Interviewer: The target is a DUF503 domain-containing protein from a Latescibacteria bacterium.

Target sequence: MIVASLRVEILLPGCASLKQKRFVLASLKARLRNRFNVSVCENDFQDKWQRSELAVAAAATDMRGARTVSDQVLEFLEREPRIVLCGHERNFY

Starting nanobody: QVQLVESGGGLVQSGDSLRLSCTASGRTSLIVLLGWYRQAPGKRRELVADIILDDNINYADSVKGRFTISRDNTKDTVYLQMNSLKPEDTAVYYCNAKLRGEFGDYWGKGTQVTVSS

The predicted pose of the binder on its target:
Amino acid sequence: MIVASLRVEILLPGCASLKQKRFVLASLKARLRNRFNVSVCENDFQDKWQRSELAVAAAATDMRGARTVSDQVLEFLEREPRIVLCGHERNFY
Amino acid sequence: QVQLVESGGGLVQSGDSLRLSCTASGRTSLIVLLGWYRQAPGKRRELVADIILDDNINYADSVKGRFTISRDNTKDTVYLQMNSLKPEDTAVYYCNAKLRGEFGDYWGKGTQVTVSS
Repeated sequence: MIVASLRVEILLPGCASLKQKRFVLASLKARLRNRFNVSVCENDFQDKWQRSELAVAAAATDMRGARTVSDQVLEFLEREPRIVLCGHERNFY
Repeated sequence: QVQLVESGGGLVQSGDSLRLSCTASGRTSLIVLLGWYRQAPGKRRELVADIILDDNINYADSVKGRFTISRDNTKDTVYLQMNSLKPEDTAVYYCNAKLRGEFGDYWGKGTQVTVSS
């Protein structure tokens, strides 16, 4: 068993309140969970309207599976028009 | 991969104005956020103002209406115009940048602003 761990830094330039940010993040987290069978939470910047750090975790059978699902999550986030993906940190356990 | 250099700090009196500058060098084409934090003695570092993607400006409530952040698009320089300064604005002011493609933030060394009553 391998666990893929992502810390993903994003900007939310369209948000003008914490309420708007929460709506965007709730939508994004639900879509991630529905598409990739992952666990996801906001790990930092909870008090900022236009930034967030998301933590994403996935269990896989092997390293290839862990790399594949984490690559797919990153690709999905790169295409999300409501955010700007800045950087990420990926670890395998 | 960027270096941030602040300037313009100093000692001023209550009601005065100061203008801070921060110049970025290095891989500046990747900058997606430029801004200012401050830290007063015994307090946490707090956001003052930032510019995200050149057109999304944020201010802390404590400085709104007194401070103005701007960016020179022909240079990698961000400015903080600080008007109607108060003693509670006394802090070290840090330039901050976020780059696309890199995890974590970049920070300048800081510039001291001291406002006497």

Designer: Every structure and outcome here is computed, not measured.

Interviewer: Numbering each chain sequentially, the first trial changes the nanobody by p.Asn58Lys and p.Gly101Phe. What happens?

Designer: Asn58 in CDR2 hydrogen-bonds to target Gln50, and Gly101 in CDR3 bonds backbone to backbone with target Cys86. The variant is predicted to bind far more weakly, with no reliable pose. A bulky ring may disturb that backbone pairing, though either change could be responsible.

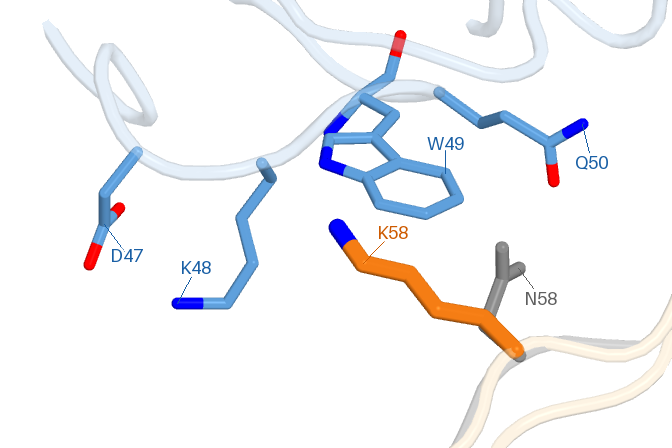
p.Asn58Lys overlaid on the earlier pose near target Lys48, Trp49 and Gln50, with the old side chain gray, the new one orange and target residues blue. In every panel, a dashed line is a polar contact in that particular model; the description keeps to bonds found in a majority of the models.

Interviewer: What about p.Leu33Ile with p.Gly104Arg?

Designer: Leu33 in CDR1 rests against target Arg51, and the Gly104 backbone hydrogen-bonds to target Glu9. The pair is predicted to be very harmful, leaving the docking uncertain. Arginine might complement Glu9 in charge, but may not fit where glycine sits.

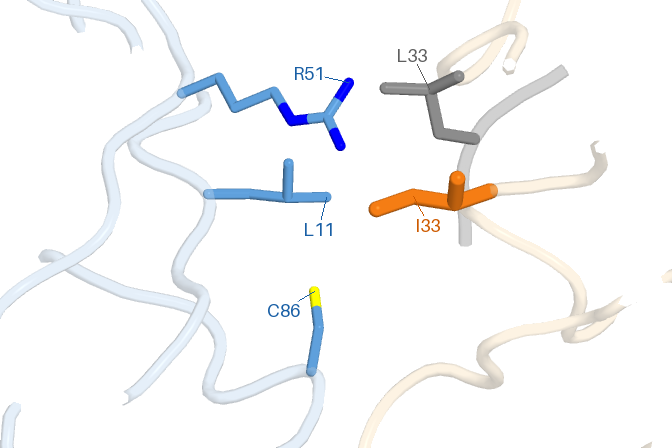
p.Leu33Ile beside target Leu11, Arg51 and Cys86.

Interviewer: And p.Phe103Tyr with p.Gly104Ala?

Designer: Phe103 lies across target Arg7, Glu9, Glu53, His88 and Glu89, while Gly104 bonds to Glu9. The modelled interaction gets much weaker, and no clear arrangement emerges. Even a methyl group could restrict the backbone at 104, but its effect is not separated from the tyrosine's.

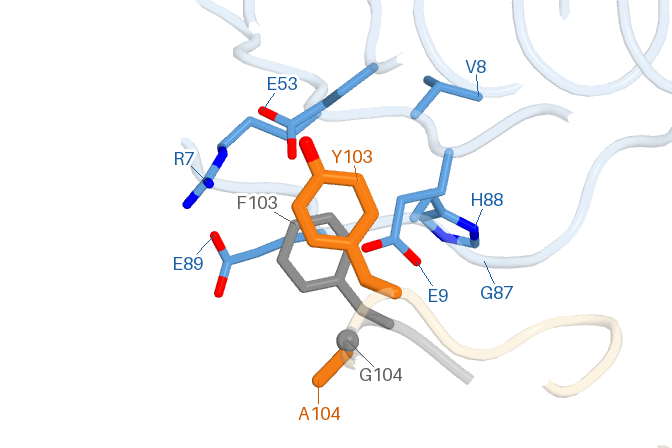
p.Phe103Tyr and p.Gly104Ala overlaid on the earlier pose near target Arg7, Glu9 and His88.

Interviewer: How does p.Leu33Ile fare alongside p.Ile52His?

Designer: Leu33 meets target Arg51, and Ile52 in CDR2 touches target Leu11 and Gln50. Predicted binding is far worse, without a dependable pose. Polar histidine may suit Leu11 poorly, or isoleucine's branching may be awkward at 33.

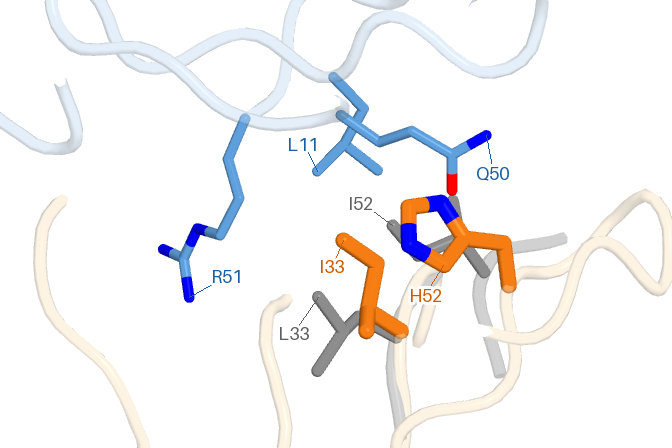
p.Ile52His and p.Leu33Ile overlaid on the earlier pose near target Leu11, Gln50 and Arg51.

Interviewer: What do p.Lys98Met and p.Asp105Gln do?

Designer: In CDR3, Lys98 forms a salt bridge with target Glu9 and touches Cys86. Asp105, though near the like-charged Glu9, forms one with target Arg51. The modelled interaction weakens sharply and the placement becomes unreliable. Neutral side chains cannot make either bridge, which probably matters.

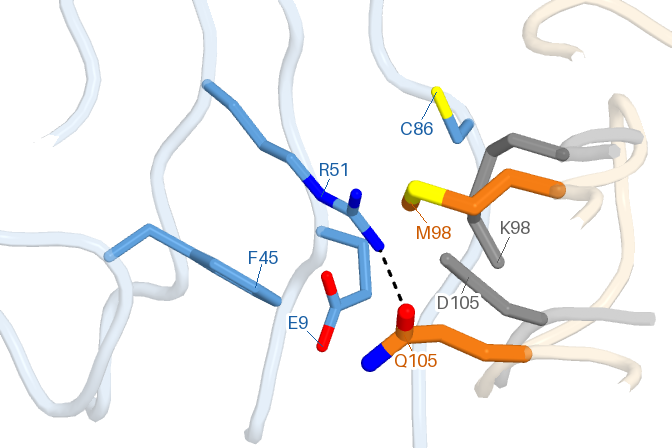
p.Lys98Met and p.Asp105Gln near target Glu9, Arg51 and Cys86.

Interviewer: Take p.Arg100Leu with p.Phe103Glu.

Designer: Arg100 only grazes target Val84, Leu85 and Cys86, whereas Phe103 covers the patch from Arg7 to Glu89. This variant is predicted to bind much worse, with no convincing pose. I suspect losing the ring and placing an acid among three target glutamates.

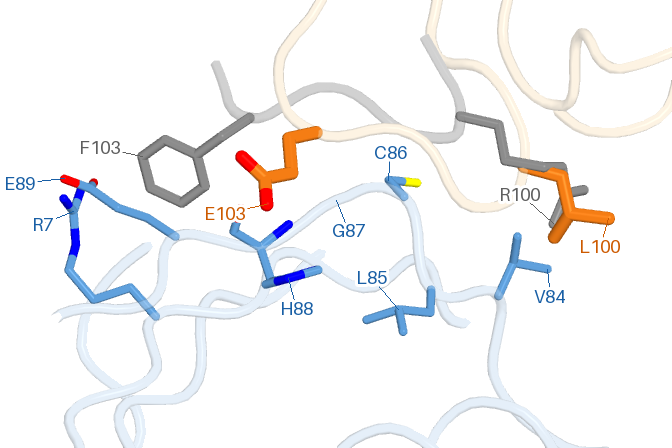
p.Phe103Glu and p.Arg100Leu near target Arg7, Cys86, His88 and Glu89.

Interviewer: What follows from p.Leu33Ser and p.Glu102Asp?

Designer: Leu33 leans on target Arg51, and Glu102 brushes target Glu9, Cys86 and Gly87. Together the changes are predicted to be harmful. Asp102 keeps those faint contacts, but Ser33 makes no lasting contact, and nanobody Lys98 now lies near the like-charged Arg51. Serine may be too small to replace leucine's packing.

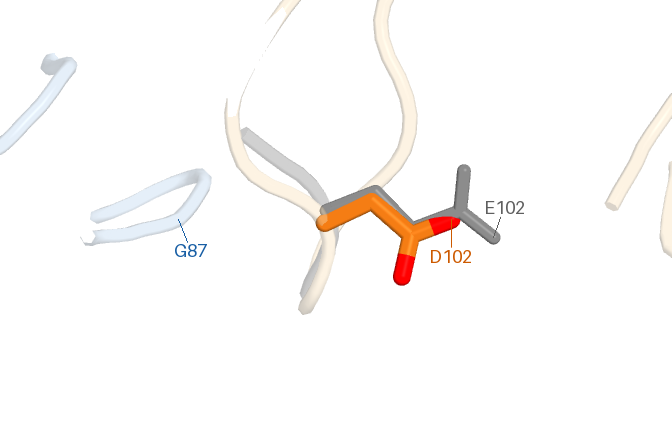
p.Glu102Asp beside target Gly87.

Interviewer: And p.Val32Ile with p.Asp105Met?

Designer: Val32 in CDR1 touches target Leu11, and Asp105 pairs with target Arg51. The nanobody is predicted to bind far more weakly and cannot be placed reliably. Removing the salt bridge is a plausible cause, though isoleucine may contribute.

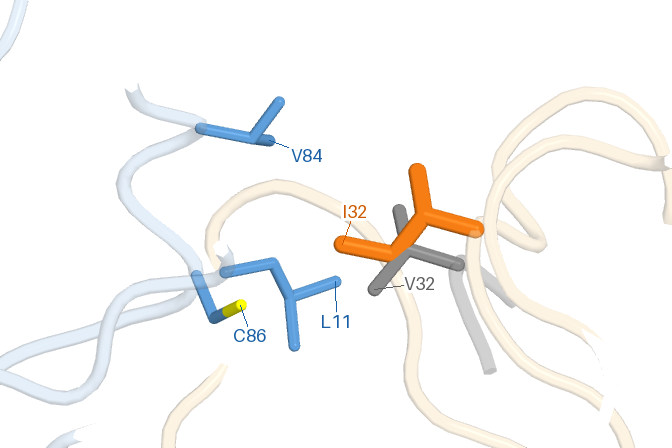
p.Val32Ile near target Leu11, Val84 and Cys86.

Interviewer: How about p.Val32Phe with p.Asn96Arg?

Designer: Val32 sits against target Leu11, while Asn96 scarcely reaches target Arg51. The modelled interaction gets much weaker, with the pose unresolved. Phenylalanine could be too bulky, or the new arginine could repel Arg51.

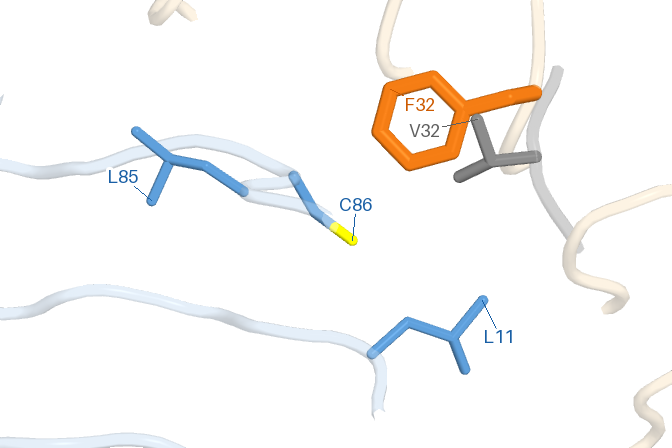
p.Val32Phe near target Leu11, Leu85 and Cys86.

Interviewer: What about p.Val32Leu with p.Asn58Tyr?

Designer: Val32 contacts target Leu11, and Asn58 hydrogen-bonds to target Gln50. This pair is predicted to be helpful, and replaces the starting design as the running best. Leu32 reaches target Cys86 as well as Leu11, and Tyr58 trades the hydrogen bond for contact with target Trp49. Added nonpolar packing at either site could explain the gain.

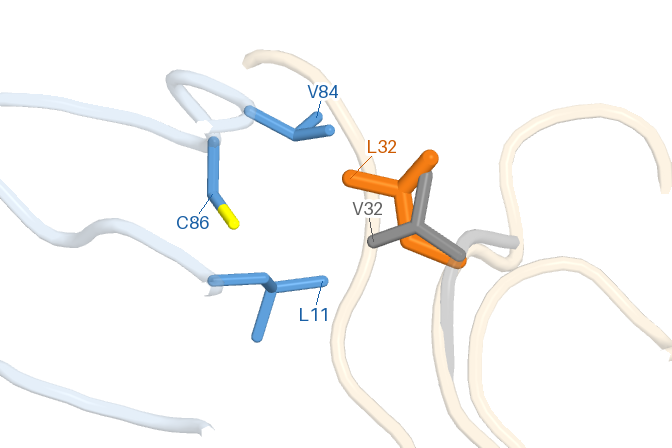
p.Val32Leu near target Leu11, Val84 and Cys86.

Interviewer: On that background, what do p.Phe103Trp and p.Gly104Arg do?

Designer: Phe103 spans the patch around target Glu9 and His88, and Gly104 bonds to Glu9. Predicted binding is far worse than for the running best, with no trustworthy pose. Two enlarged neighbors may crowd this stretch of CDR3.

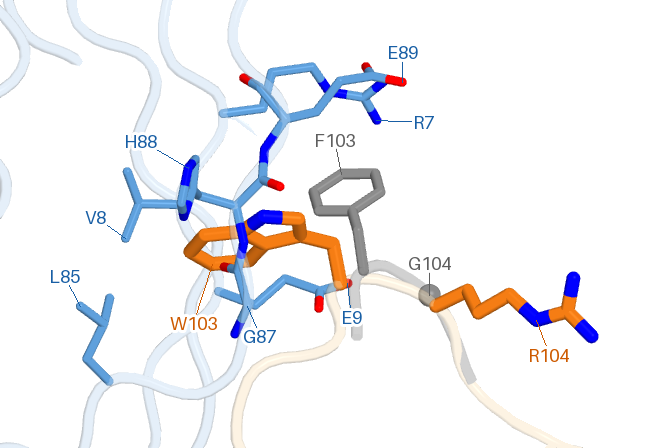
p.Phe103Trp and p.Gly104Arg overlaid on the earlier pose near target Arg7, Glu9 and His88.

Interviewer: And p.Ser29Phe, p.Asp50Glu and p.Leu53Gly together?

Designer: Ser29 has no consistent target contact, Asp50 just grazes target Gln50, and Leu53 touches target Pro13. The modelled interaction gets stronger, so all three join the running best. Glu50 hydrogen-bonds to target Gln50, probably thanks to its longer reach. Phe29 and Gly53 make no stable contact, so their contribution is unclear. Meanwhile, nanobody Ile52 picks up Pro13, and Leu33 shifts from target Arg51 to Leu11.

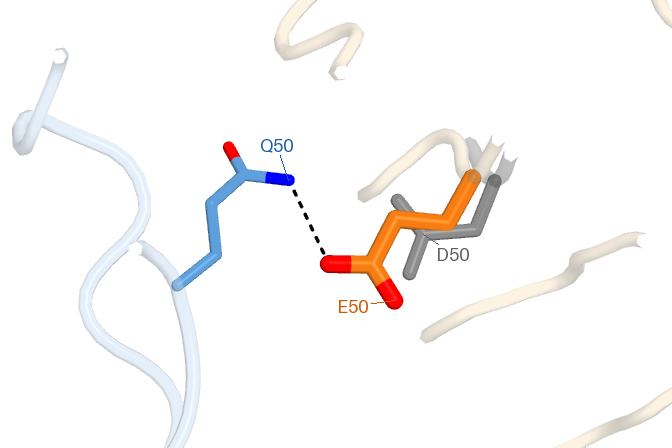
p.Asp50Glu beside target Gln50.

Interviewer: What comes of p.Leu33Pro, p.Ile57Glu and p.Gly104Glu?

Designer: Leu33 now rests on target Leu11, Ile57 lightly touches target Gln50, and Gly104 bonds to target Glu9. The trio is predicted to be very harmful, and the docking is uncertain. Proline may distort CDR1, and glutamate at 104 may crowd or repel Glu9.

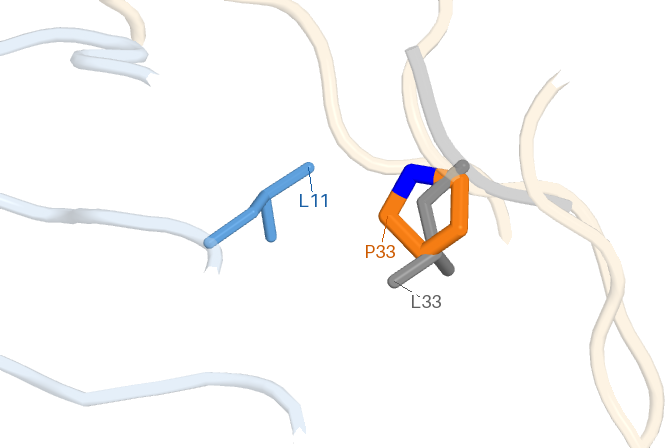
p.Leu33Pro overlaid on the earlier pose beside target Leu11.

Interviewer: How do p.Asn56His and p.Phe103Tyr fare?

Designer: Asn56 in CDR2 touches target Pro13, and Phe103 covers its usual patch. The variant is predicted to bind more tightly and becomes the running best. His56 keeps Pro13 and adds a hydrogen bond to target Gln50 involving the backbone. Tyr103 keeps the ring's contacts and hydrogen-bonds to target Glu53. Either bond may help. Since tyrosine is accommodated here, alanine at 104 looks the likelier problem in the third trial, although the background differs.

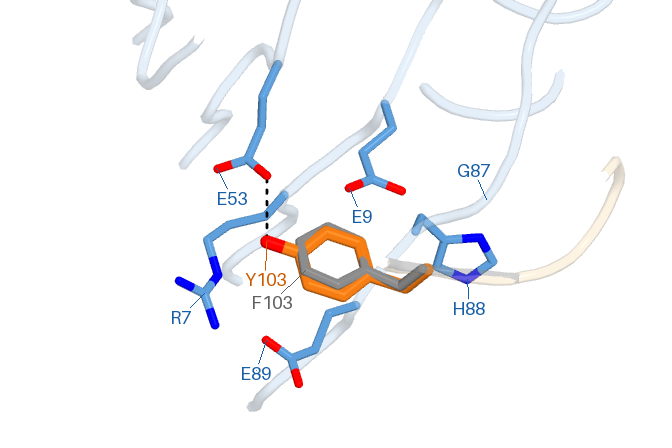
p.Phe103Tyr near target Arg7, Glu9, Glu53 and His88.

Interviewer: What about p.Tyr58Arg with p.Tyr103Phe?

Designer: Tyr58 lies against target Trp49, and Tyr103 bonds to target Glu53. The modelled interaction gets much weaker. Arg58 still touches Trp49, and Phe103 keeps its packing but loses the hydrogen bond. That loss may count, as may replacing the ring at 58 with a charged side chain.

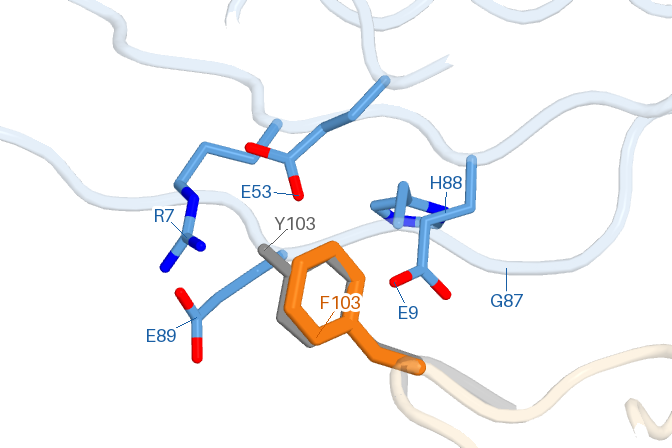
p.Tyr103Phe near target Arg7, Glu9, Glu53 and His88.

Interviewer: And p.Glu50Thr, p.Tyr58Gln and p.Asp105Thr?

Designer: Glu50 bonds to target Gln50, Tyr58 meets target Trp49, and Asp105 pairs with target Arg51. This variant is predicted to bind far worse, with no settled pose. It probably gives up a hydrogen bond, aromatic packing and a salt bridge at once.

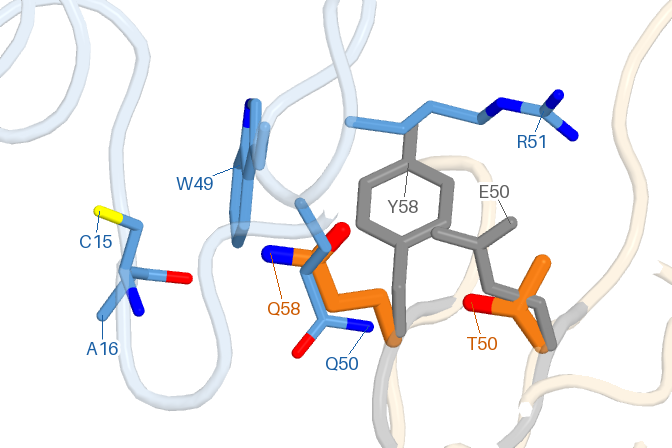
p.Tyr58Gln and p.Glu50Thr overlaid on the earlier pose near target Trp49, Gln50 and Arg51.

Interviewer: Which design is best overall?

Designer: The one carrying p.Ser29Phe, p.Val32Leu, p.Asp50Glu, p.Leu53Gly, p.Asn56His, p.Asn58Tyr and p.Phe103Tyr. It is predicted to bind far better than the start, with a confidently modelled interface.

Final nanobody: QVQLVESGGGLVQSGDSLRLSCTASGRTFLILLLGWYRQAPGKRRELVAEIIGDDHIYYADSVKGRFTISRDNTKDTVYLQMNSLKPEDTAVYYCNAKLRGEYGDYWGKGTQVTVSS

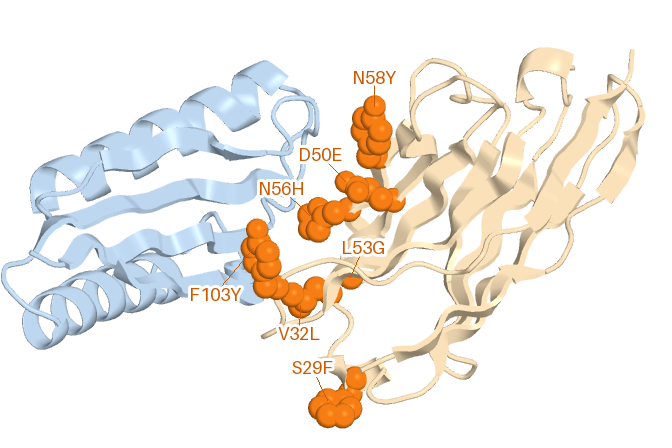
The final complex, with the target pale blue, the nanobody pale orange and side chains that differ from the start as orange spheres.

Interviewer: What does this target want from a binder?

Designer: The predictions favor leucines at nanobody positions 32 and 33 and isoleucine at 52 around target Leu11, with Leu32 also reaching Val84 and Cys86. Along the target's loops, they favor Glu50 and His56 bonding to Gln50, His56 and Ile52 against Pro13, and Tyr58 against Trp49. Framework Tyr37 and Leu47 rest on target Lys48.

In CDR3, they favor Lys98 and Asp105 for salt bridges to target Glu9 and Arg51, and glycines at 101 and 104 for backbone bonds to Cys86 and Glu9. Tyrosine at 103 supplies both broad packing and a bond to target Glu53.

Changes always came in groups, so individual effects remain inferences. Still, the predictions argue against replacing those glycines or Leu33, neutralizing the salt bridges, or giving up the rings at 58 and 103.